Target, thiamine diphosphokinase from Coriobacteriales: MERGSSPSESKKRFRALLVGGSPEPSSLELVRELAHDSEMVVGVDRGANVCLAAGIVCDLFVGDADTISPEALAWVKKTCPDEELFDTEKYATDLALAFLSLRERYGLSASGVTQLRATGNKVFGERDAVSNATLAGQVAVSCASGGKPDHLLGVFGTLAENADLSPVLIEDNFECHILSPGGTKDWEIASTYAGSTFSLFALAPDTYVSEQGMEWDLERCYIPVLSDLGVSNVIGPDGARCTCHSGVAAAFLR

Starting binder, a 93-residue minibinder: MRASGEADGIAVTVDFDPDDRHQYVDATLTVDGEPVDGSAYASPIEGDDLDAVAFSYDADSGDIYPLVLTYDPDDVDEDDEVDADQENFAPLN

Backbone model:
């Protein structure tokens, strides 16, 4: 609810929303909220079915022409101004190709987001953030988890490869921030999350993290790739903070 | 603004802000003349000659009615209302 808000003060939280093709997608309510909070929406392969059901227009569709359903294709052709259709995947998943398209066709880059987070400031009202700074917003990914375990592992691999774009995997039951010095380095977690479960996994071999304000804290601690050392911590009564000093971490809040 | 349409027994009236790309909206939906309770979501589209609103109605039954209303912006009347051409998509449930 924003009384008195003007276009110059309105600010989308996400530079883009990527709607994935998970066989177990999140609710339409979540996807609609994320779309409302995003500067653009990308339908990824079967994620176009979620967009159809949600009544969401994709600004970009990335998918395989041979695997898209006729109904989703019709929706995309009626509503979507920009399509990237592939014959077959060439050593890359549709999600990975969507990130590549954002970089190559829409000019998304890491600059600005790291700078703003490093100063501790939240930037609302950046009217040119997408064009200039690309700078303050994260990239939301939803409807990408669930399904087969090997595909889910591949999703996290793709998120780690794009850590500089500050991806956040948001599903009905959790959010997972991809932390790195080149992307989102610090995550300040509000006290409203007190008691929530916090788990952290390293996705790169040189990952060092700090955690403060939790049931047990970490101070510049090395986390081996996929180690369970950071699993099932708890956010304290005053909120918490997580910092990725090097490497790449997946930080789950649920 | 209000757009209204009908196709294949599904009639819709939707009140939306054409400047807000993704929004929950007030809407009515009838199927073969019978009102359907639910909630609605809309995404306005500005085209070259015609405008549209992509629309999905979540019935309380669990049925989903996705559709597109297309209209000429020059046909919008003094009360910000327009009759639109309606294209239904397959219901989802």
């Amino acid at each position: 609810m924003e009384r008195g808000s003007s276009p110059s003060e309105s600010k989308k939280r996400f530079r883009a929303l990527l709607v994935g093709g998970s066989p177990e997608p999140s609710s339409l309510e979540l996807v609609r909220e994320l779309a409302h909070d995003s500067e653009m929406v990308v339908g990824v392969d079967r994620g176009a079915n979620v967009c159809l059901a949600a009544g969401i227009v994709c600004d970009l569709f990335v998918g395989d022409a041979d695997t898209i359903s006729p109904e989703a294709l019709a929706w995309v052709k009626k509503t979507c101004p920009d399509e990237e259709l592939f014959d077959t995947e060439k050593y890359a998943t549709d999600l990975a190709l969507a990130f590549l398209s954002l970089r190559e066709r829409y000019g998304l880059s890491a600059s600005g987001v790291t700078q703003l987070r490093a100063t501790g400031n939240k930037v609302f009202g950046e009217r040119d953030a997408v064009s200039n700074a690309t700078l303050a917003g994260q990239v939301a990914v939803s409807c990408a988890s669930g399904g087969k375990p090997d595909h889910l592992l591949g999703v996290f691999g793709t998120l780690a490869e794009n850590a500089d774009l500050s991806p956040v995997l948001i599903e009905d039951n959790f959010e997972c921030h991809i932390l790195s010095p080149g992307g989102t380095k610090d995550w300040e977690i509000a006290s409203t999350y007190a008691g929530s479960t916090f788990s952290l996994f390293a996705l790169a071999p040189d990952t060092y993290v700090s955690e403060q304000g939790m049931e047990w804290d970490l101070e510049r601690c090395y986390i081996p790739v996929l180690s369970d050392l950071g699993v099932s911590n708890v956010i304290g009564p005053d909120g918490a903070r997580c910092t990725c000093h090097s490497g790449v971490a997946a930080a789950f809040l649920r | 603004m209000r757009a209204s349409g009908e196709a294949d027994g599904i009639a819709v009236t939707v009140d939306f802000d054409p400047d807000d790309r993704h929004q929950y909206v007030d809407a009515t939906l009838t199927v073969d003349g019978e009102p359907v309770d639910g909630s609605a979501y809309a995404s306005p589209i500005e085209g070259d000659d015609l405008d549209a609103v992509a629309f999905s109605y979540d019935a309380d039954s669990g049925d989903i009615y996705p559709l597109v209303l297309t209209y000429d912006p020059d046909d919008v009347d003094e009360d910000d209302e327009v009759d639109a051409d309606q294209e239904n998509f397959a219901p989802l449930n």

The target site spans helices and adjoining loops. It offers nonpolar surface at Leu52, Ala53, Ile56, Val57 and Trp75, charges at Arg32, Asp59 and Lys78, and exposed backbone around Gly55. The binder meets it mainly with its strands. All structures and binding outcomes here are computational predictions, not measurements.

## Design 1

Introducing serine 43 to proline and phenylalanine 89 to tyrosine into the binder sharply lowers its predicted affinity. Proline has no hydroxyl to hydrogen-bond with the target's Gly55 backbone and may distort its own strand. Tyr89 still lies against target Leu52, Ala74 and Trp75, though burying its hydroxyl could be costly.

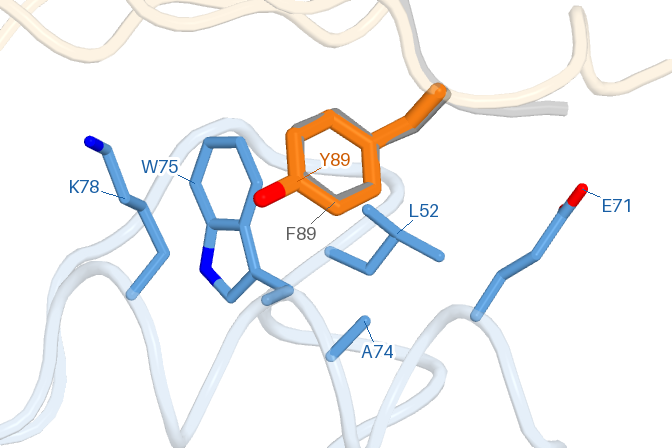
Phenylalanine 89 to tyrosine near target Leu52, Ala74 and Trp75, with the old side chain gray, the new one orange and target residues blue. Here and below, any dashes link polar atoms that lie close in one sampled model; only those that persist from model to model count as bonds in the text.

## Design 2

Within the binder, changing histidine 22 to asparagine and proline 66 to phenylalanine decreases predicted affinity. Asn22 hydrogen-bonds to the target's Val57 backbone but gives up the ring's packing on Val41 and Val57. Phe66 covers more of the target, yet binder Ser43 and Ser56 lose their hydrogen bonds to its backbone, perhaps through crowding.

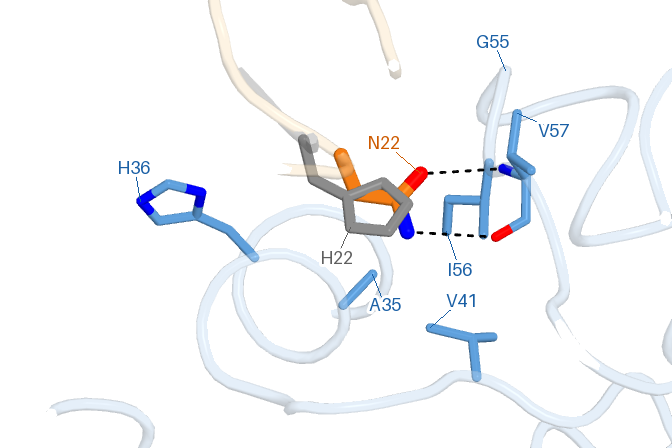
Histidine 22 to asparagine near target Ala35, His36, Val41 and Val57.

## Design 3

With phenylalanine 55 to isoleucine and phenylalanine 89 to leucine, the binder is predicted to bind far more loosely. Its residue 55 only grazes the target in either form. Leu89 keeps target Trp75 but loses Leu52 and Ala74, suggesting that it fills this patch less well than a flat ring.

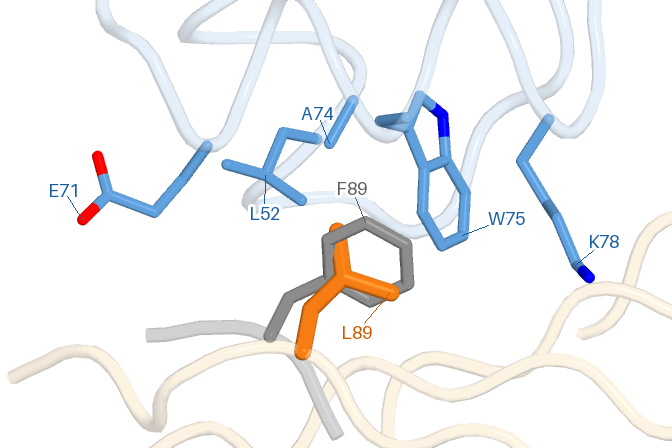
Phenylalanine 89 to leucine near target Leu52, Ala74 and Trp75.

## Design 4

The modeled complex suggests that tyrosine 24 to asparagine, isoleucine 45 to valine and proline 66 to asparagine together loosen binding greatly. Asn24 loses the ring's contact with target Arg32, while Val45 retains target Val57 and Thr79. Asn66 adds a hydrogen bond to the target's Leu52 backbone but puts a polar group on nonpolar surface.

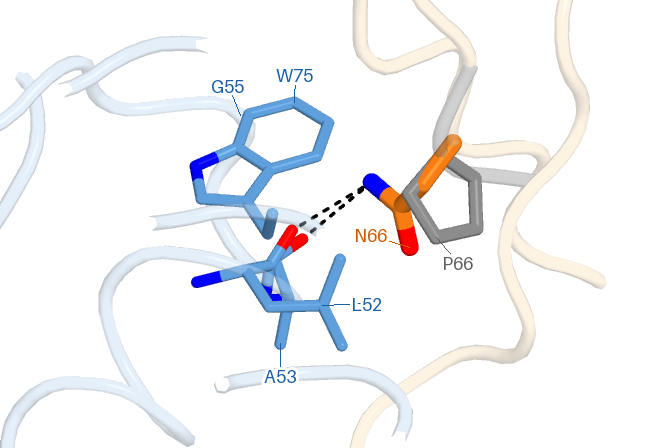
Proline 66 to asparagine near target Leu52 and Ala53.

## Design 5

Introducing phenylalanine 55 to tyrosine, serine 56 to glutamine and phenylalanine 89 to isoleucine greatly lowers predicted affinity. Tyr55 remains marginal, and Gln56 adds a hydrogen bond to the target's Leu52 backbone. Ile89 leaves target Leu52, Ala74 and Trp75 for Lys78, and binder Val68 also loses Trp75. The lost packing plausibly outweighs the new bond.

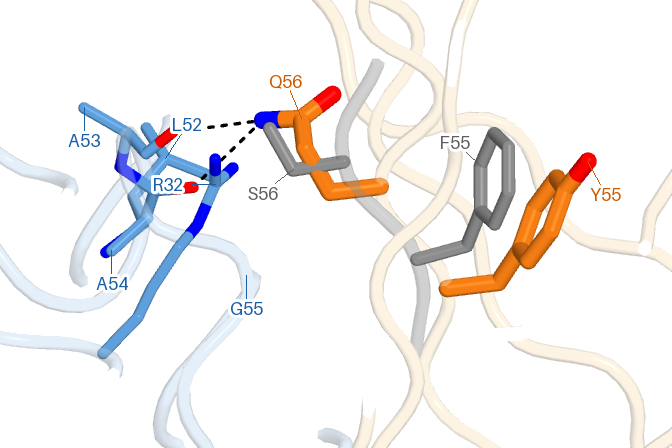
Serine 56 to glutamine and phenylalanine 55 to tyrosine near target Leu52, Ala53, Ala54 and Gly55.

## Design 6

Changing tyrosine 41 to arginine, phenylalanine 55 to methionine and phenylalanine 89 to histidine decreases predicted affinity steeply. Arg41 loses the tyrosine's backbone hydrogen bond and Ile56 contact on the target, and brings a probably repulsive positive charge beside target Arg32. Met55 stays peripheral, His89 trades target Leu52 for Lys78, and the whole binder shifts position.

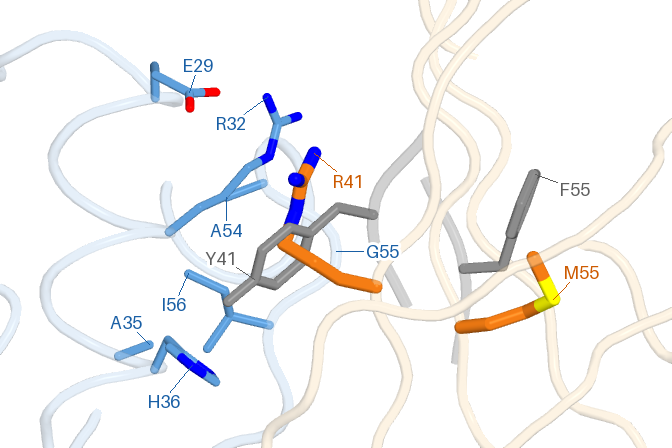
Tyrosine 41 to arginine and phenylalanine 55 to methionine, with target Arg32, Gly55 and Ile56.

## Design 7

With serine 43 to arginine, glutamate 87 to alanine and phenylalanine 89 to tyrosine, predicted binding is much looser. Arg43 exchanges the hydrogen bond to target Gly55 for a salt bridge with Asp59, while Ala87 cannot keep the salt bridge to target Lys78. Tyr89 again preserves the ring's contacts. The new ion pair apparently fails to compensate.

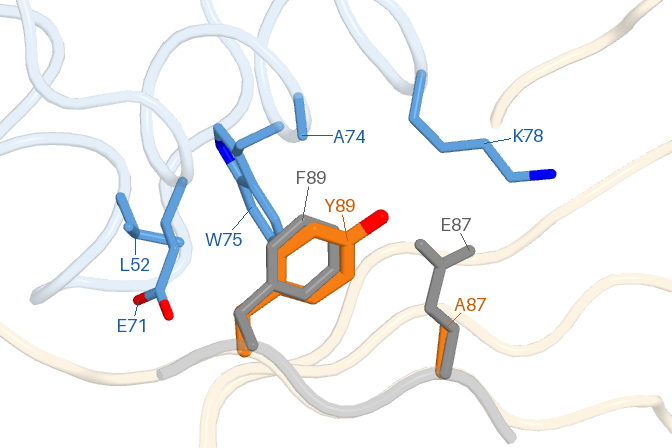
Phenylalanine 89 to tyrosine and glutamate 87 to alanine near target Trp75 and Lys78.

## Design 8

The model suggests that serine 56 to alanine, proline 66 to isoleucine and leucine 92 to tryptophan loosen binding relative to the best design so far. Ala56 has no hydroxyl for the target's Ala53 backbone, Ile66 moves from target Leu52 to Trp75, and Trp92 loses the leucine's hold on target Leu52 and Ala53. Each thins contact with the same short stretch.

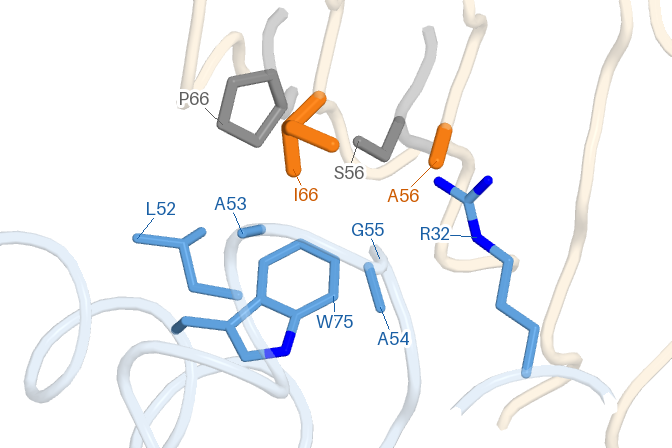
Serine 56 to alanine and proline 66 to isoleucine near target Leu52, Ala53 and Trp75.

## Design 9

Introducing arginine 21 to lysine and alanine 54 to valine keeps predicted affinity about level. Lys21 preserves the positive charge and the salt bridge to target Asp59. Val54 reaches beyond target Trp75 to Gly55, Val57 and Thr79, but binder Val68 loses Trp75 and Phe89 loses Ala74, so gains and losses may cancel. Neither swap is kept.

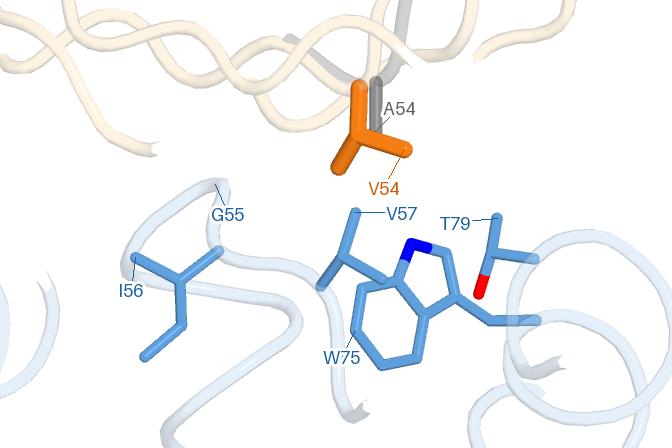
Alanine 54 to valine near target Gly55, Val57, Trp75 and Thr79.

## Design 10

Changing arginine 21 to leucine, glutamate 87 to methionine and leucine 92 to tyrosine greatly decreases predicted affinity. The salt bridges to target Asp59 and Lys78 both vanish, a likely cost even though Met87 rests against Lys78. Tyr92 keeps target Ala53 and trades Leu52 for Leu28.

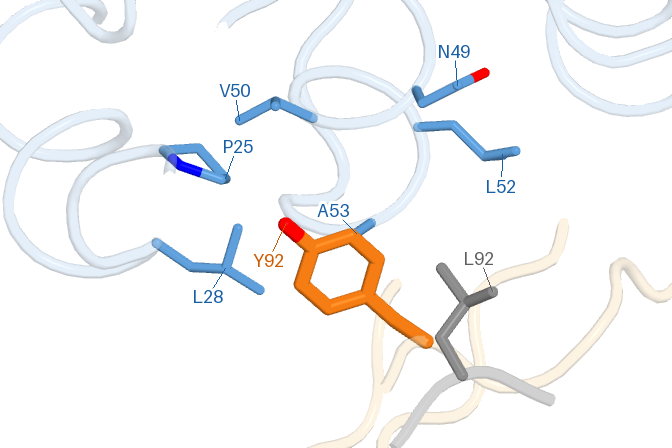
Leucine 92 to tyrosine near target Leu28, Leu52 and Ala53.

## Design 11

With tyrosine 41 to phenylalanine and glutamine 86 to leucine, the binder is predicted to bind more tightly, and this becomes the best design so far. Phe41 still packs against target Arg32 and Ile56 without the hydrogen bond to the Arg32 backbone, so that bond seems dispensable. Binder residue 86 makes no lasting contact in either form.

Elsewhere, binder Pro66 gains target Trp75 and Pro91 gains Glu71, while Phe89 leaves target Leu52 and Leu92 leaves Ala53. Neither swap can be credited alone, and both carry forward.

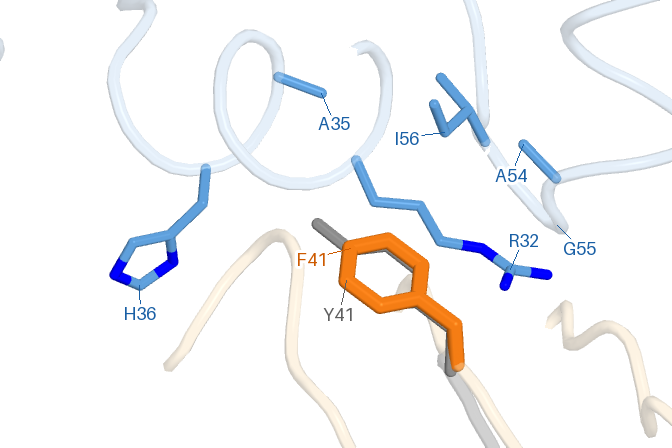
Tyrosine 41 to phenylalanine near target Arg32 and Ile56.

## Design 12

The modeled complex suggests that arginine 21 to lysine, tyrosine 24 to isoleucine and leucine 92 to isoleucine loosen binding greatly. The binder shifts, none of the new side chains holds the target, and binder His22 loses target Ala35 and His36. Lysine reaches target Asp59 in Design 9, so losing the Tyr24 ring from target Arg32 is a likelier trigger.

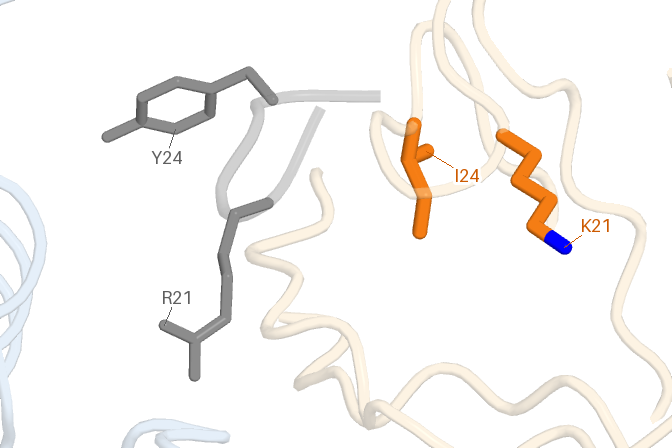
Arginine 21 to lysine and tyrosine 24 to isoleucine, with the old binder overlaid on the new pose and no target residue near enough to draw.

## Design 13

Introducing arginine 21 to lysine, isoleucine 45 to arginine and valine 68 to serine sharply lowers predicted affinity. Lys21 keeps target Asp59 and hydrogen-bonds to the Glu39 backbone. Arg45 leaves target Val57 for Pro81 and a bond to the Thr79 backbone, while Ser68 loses target Trp75 and only brushes Lys78. These polar gains seem a poor exchange for nonpolar packing.

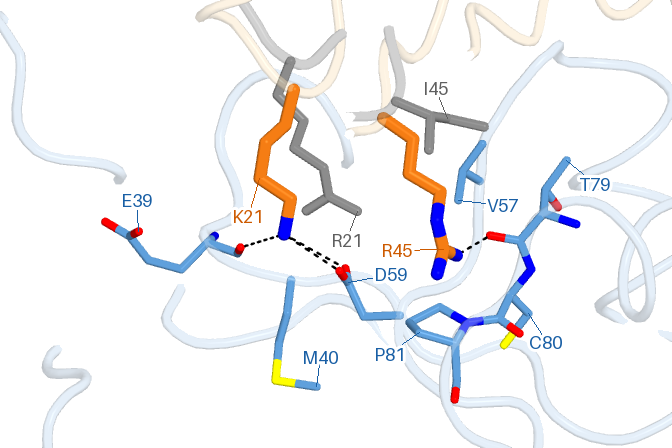
Isoleucine 45 to arginine and arginine 21 to lysine near target Glu39, Val57, Asp59 and Thr79.

## Design 14

Changing phenylalanine 41 to tyrosine, serine 43 to alanine and serine 56 to threonine decreases predicted affinity. Tyr41 regains the target's Arg32 backbone but loses Ile56. Ala43 cannot hydrogen-bond to target Gly55, and Thr56 bonds to the target backbone at Leu52 and Gly55 instead of Ala53. The result fits Design 11 without isolating the tyrosine's effect.

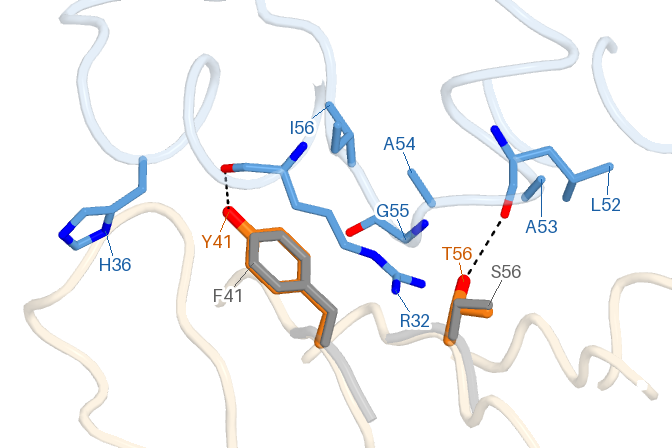
Serine 56 to threonine and phenylalanine 41 to tyrosine near target Arg32, Leu52, Gly55 and Ile56.

## Design 15

With alanine 42 to leucine and serine 56 to phenylalanine, predicted binding is far looser. Leu42 loses the alanine's faint contact with target Gly55, and Phe56 gives up target Ala53 and Ala54. The binder shifts and its Ser43 loses the Gly55 hydrogen bond, as might follow if bulky side chains prevent close approach.

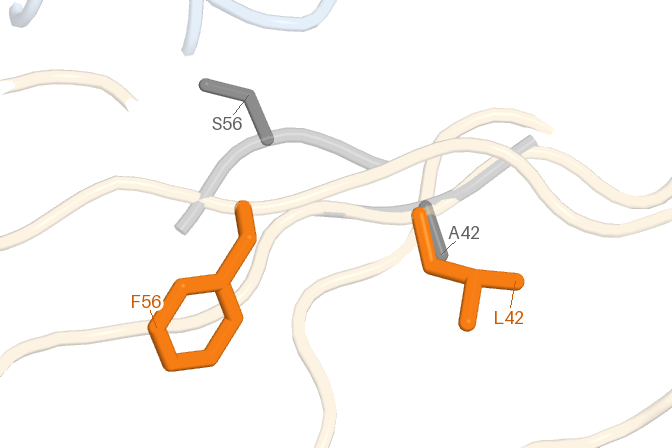
Serine 56 to phenylalanine and alanine 42 to leucine, with the old binder overlaid on the new pose and no target residue near enough to draw.

## Design 16

The model suggests that isoleucine 45 to asparagine and phenylalanine 89 to isoleucine loosen binding greatly. Asn45 loses target Val57 and hardly reaches Thr79. Ile89 keeps target Trp75 and Lys78 but not Ala74, and binder Val68 comes off Trp75. Reduced nonpolar coverage is the probable cause.

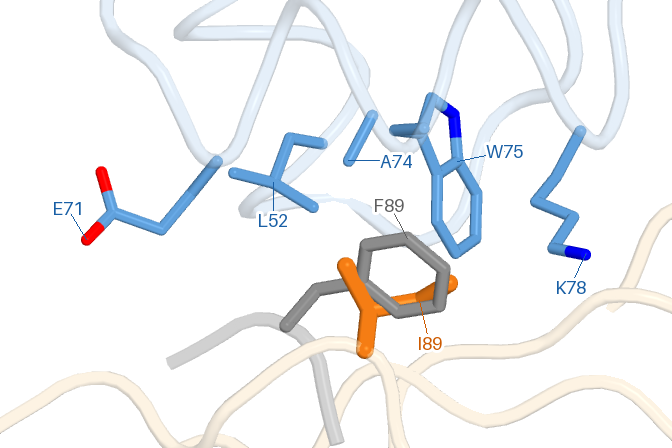
Phenylalanine 89 to isoleucine near target Ala74, Trp75 and Lys78.

## Design 17

Introducing leucine 50 to glutamate, aspartate 80 to glycine and aspartate 85 to threonine raises predicted affinity, and all three swaps are kept. None of these binder positions steadily touches the target before or after. Binder His22 gains packing on target Ile56, but the contacts do not explain how these swaps help.

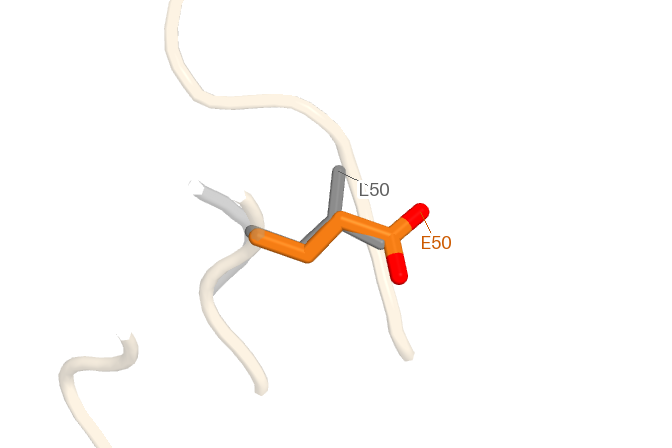
Leucine 50 to glutamate, with no target residue near enough to draw.

## The resulting complex

Design 17 is the best overall: MRASGEADGIAVTVDFDPDDRHQYVDATLTVDGEPVDGSAFASPIEGDDEDAVAFSYDADSGDIYPLVLTYDPDDVDEDGEVDATLENFAPLN

It combines the swaps of Designs 11 and 17. Its modeled interface is confident, and its predicted binding is much stronger than that of the starting binder.

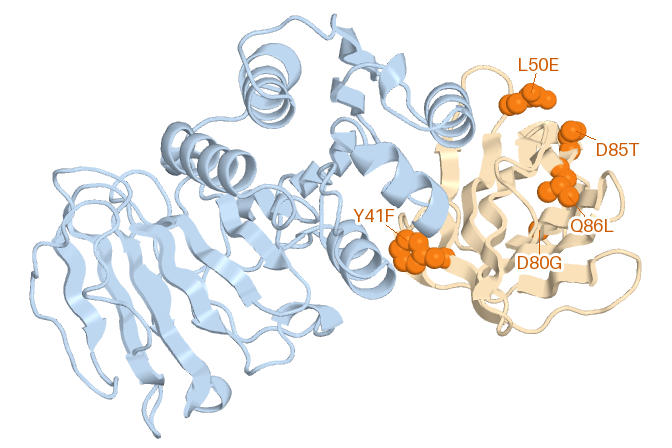
The final complex, with the target pale blue, the binder pale orange and side chains that differ from the start as orange spheres.

## What the target asks of a binder

Because swaps are made in groups, preferences at single positions are inferences. The predictions favor nonpolar cover over target Leu52, Val57 and the Trp75 helix, supplied by binder Ile45, Ala54, Pro66, Val68 and Phe89. Every design replacing Phe89 ranks far lower, even with tyrosine. Target Arg32 appears to suit aromatic rings at binder positions 24 and 41, with phenylalanine favored at 41, and a negative partner in Asp58. Binder His22 fits against target Ala35, Ile56 and Val57 while hydrogen-bonding to the backbone.

Small hydroxyl side chains are favored at binder positions 43 and 56, where no design replacing serine holds its predicted affinity. In the final model, Ser56 bonds to target Arg32 and the Ala53 backbone, whereas Ser43 only packs on Val57. The predictions also favor a positive residue at binder position 21 for target Asp59, and glutamate at 87 for target Lys78, which binder Thr70 hydrogen-bonds as well.

They disfavor positive charge beside target Arg32, bulk at binder position 56, removal of the salt bridges, and trading nonpolar packing for extra polar contacts.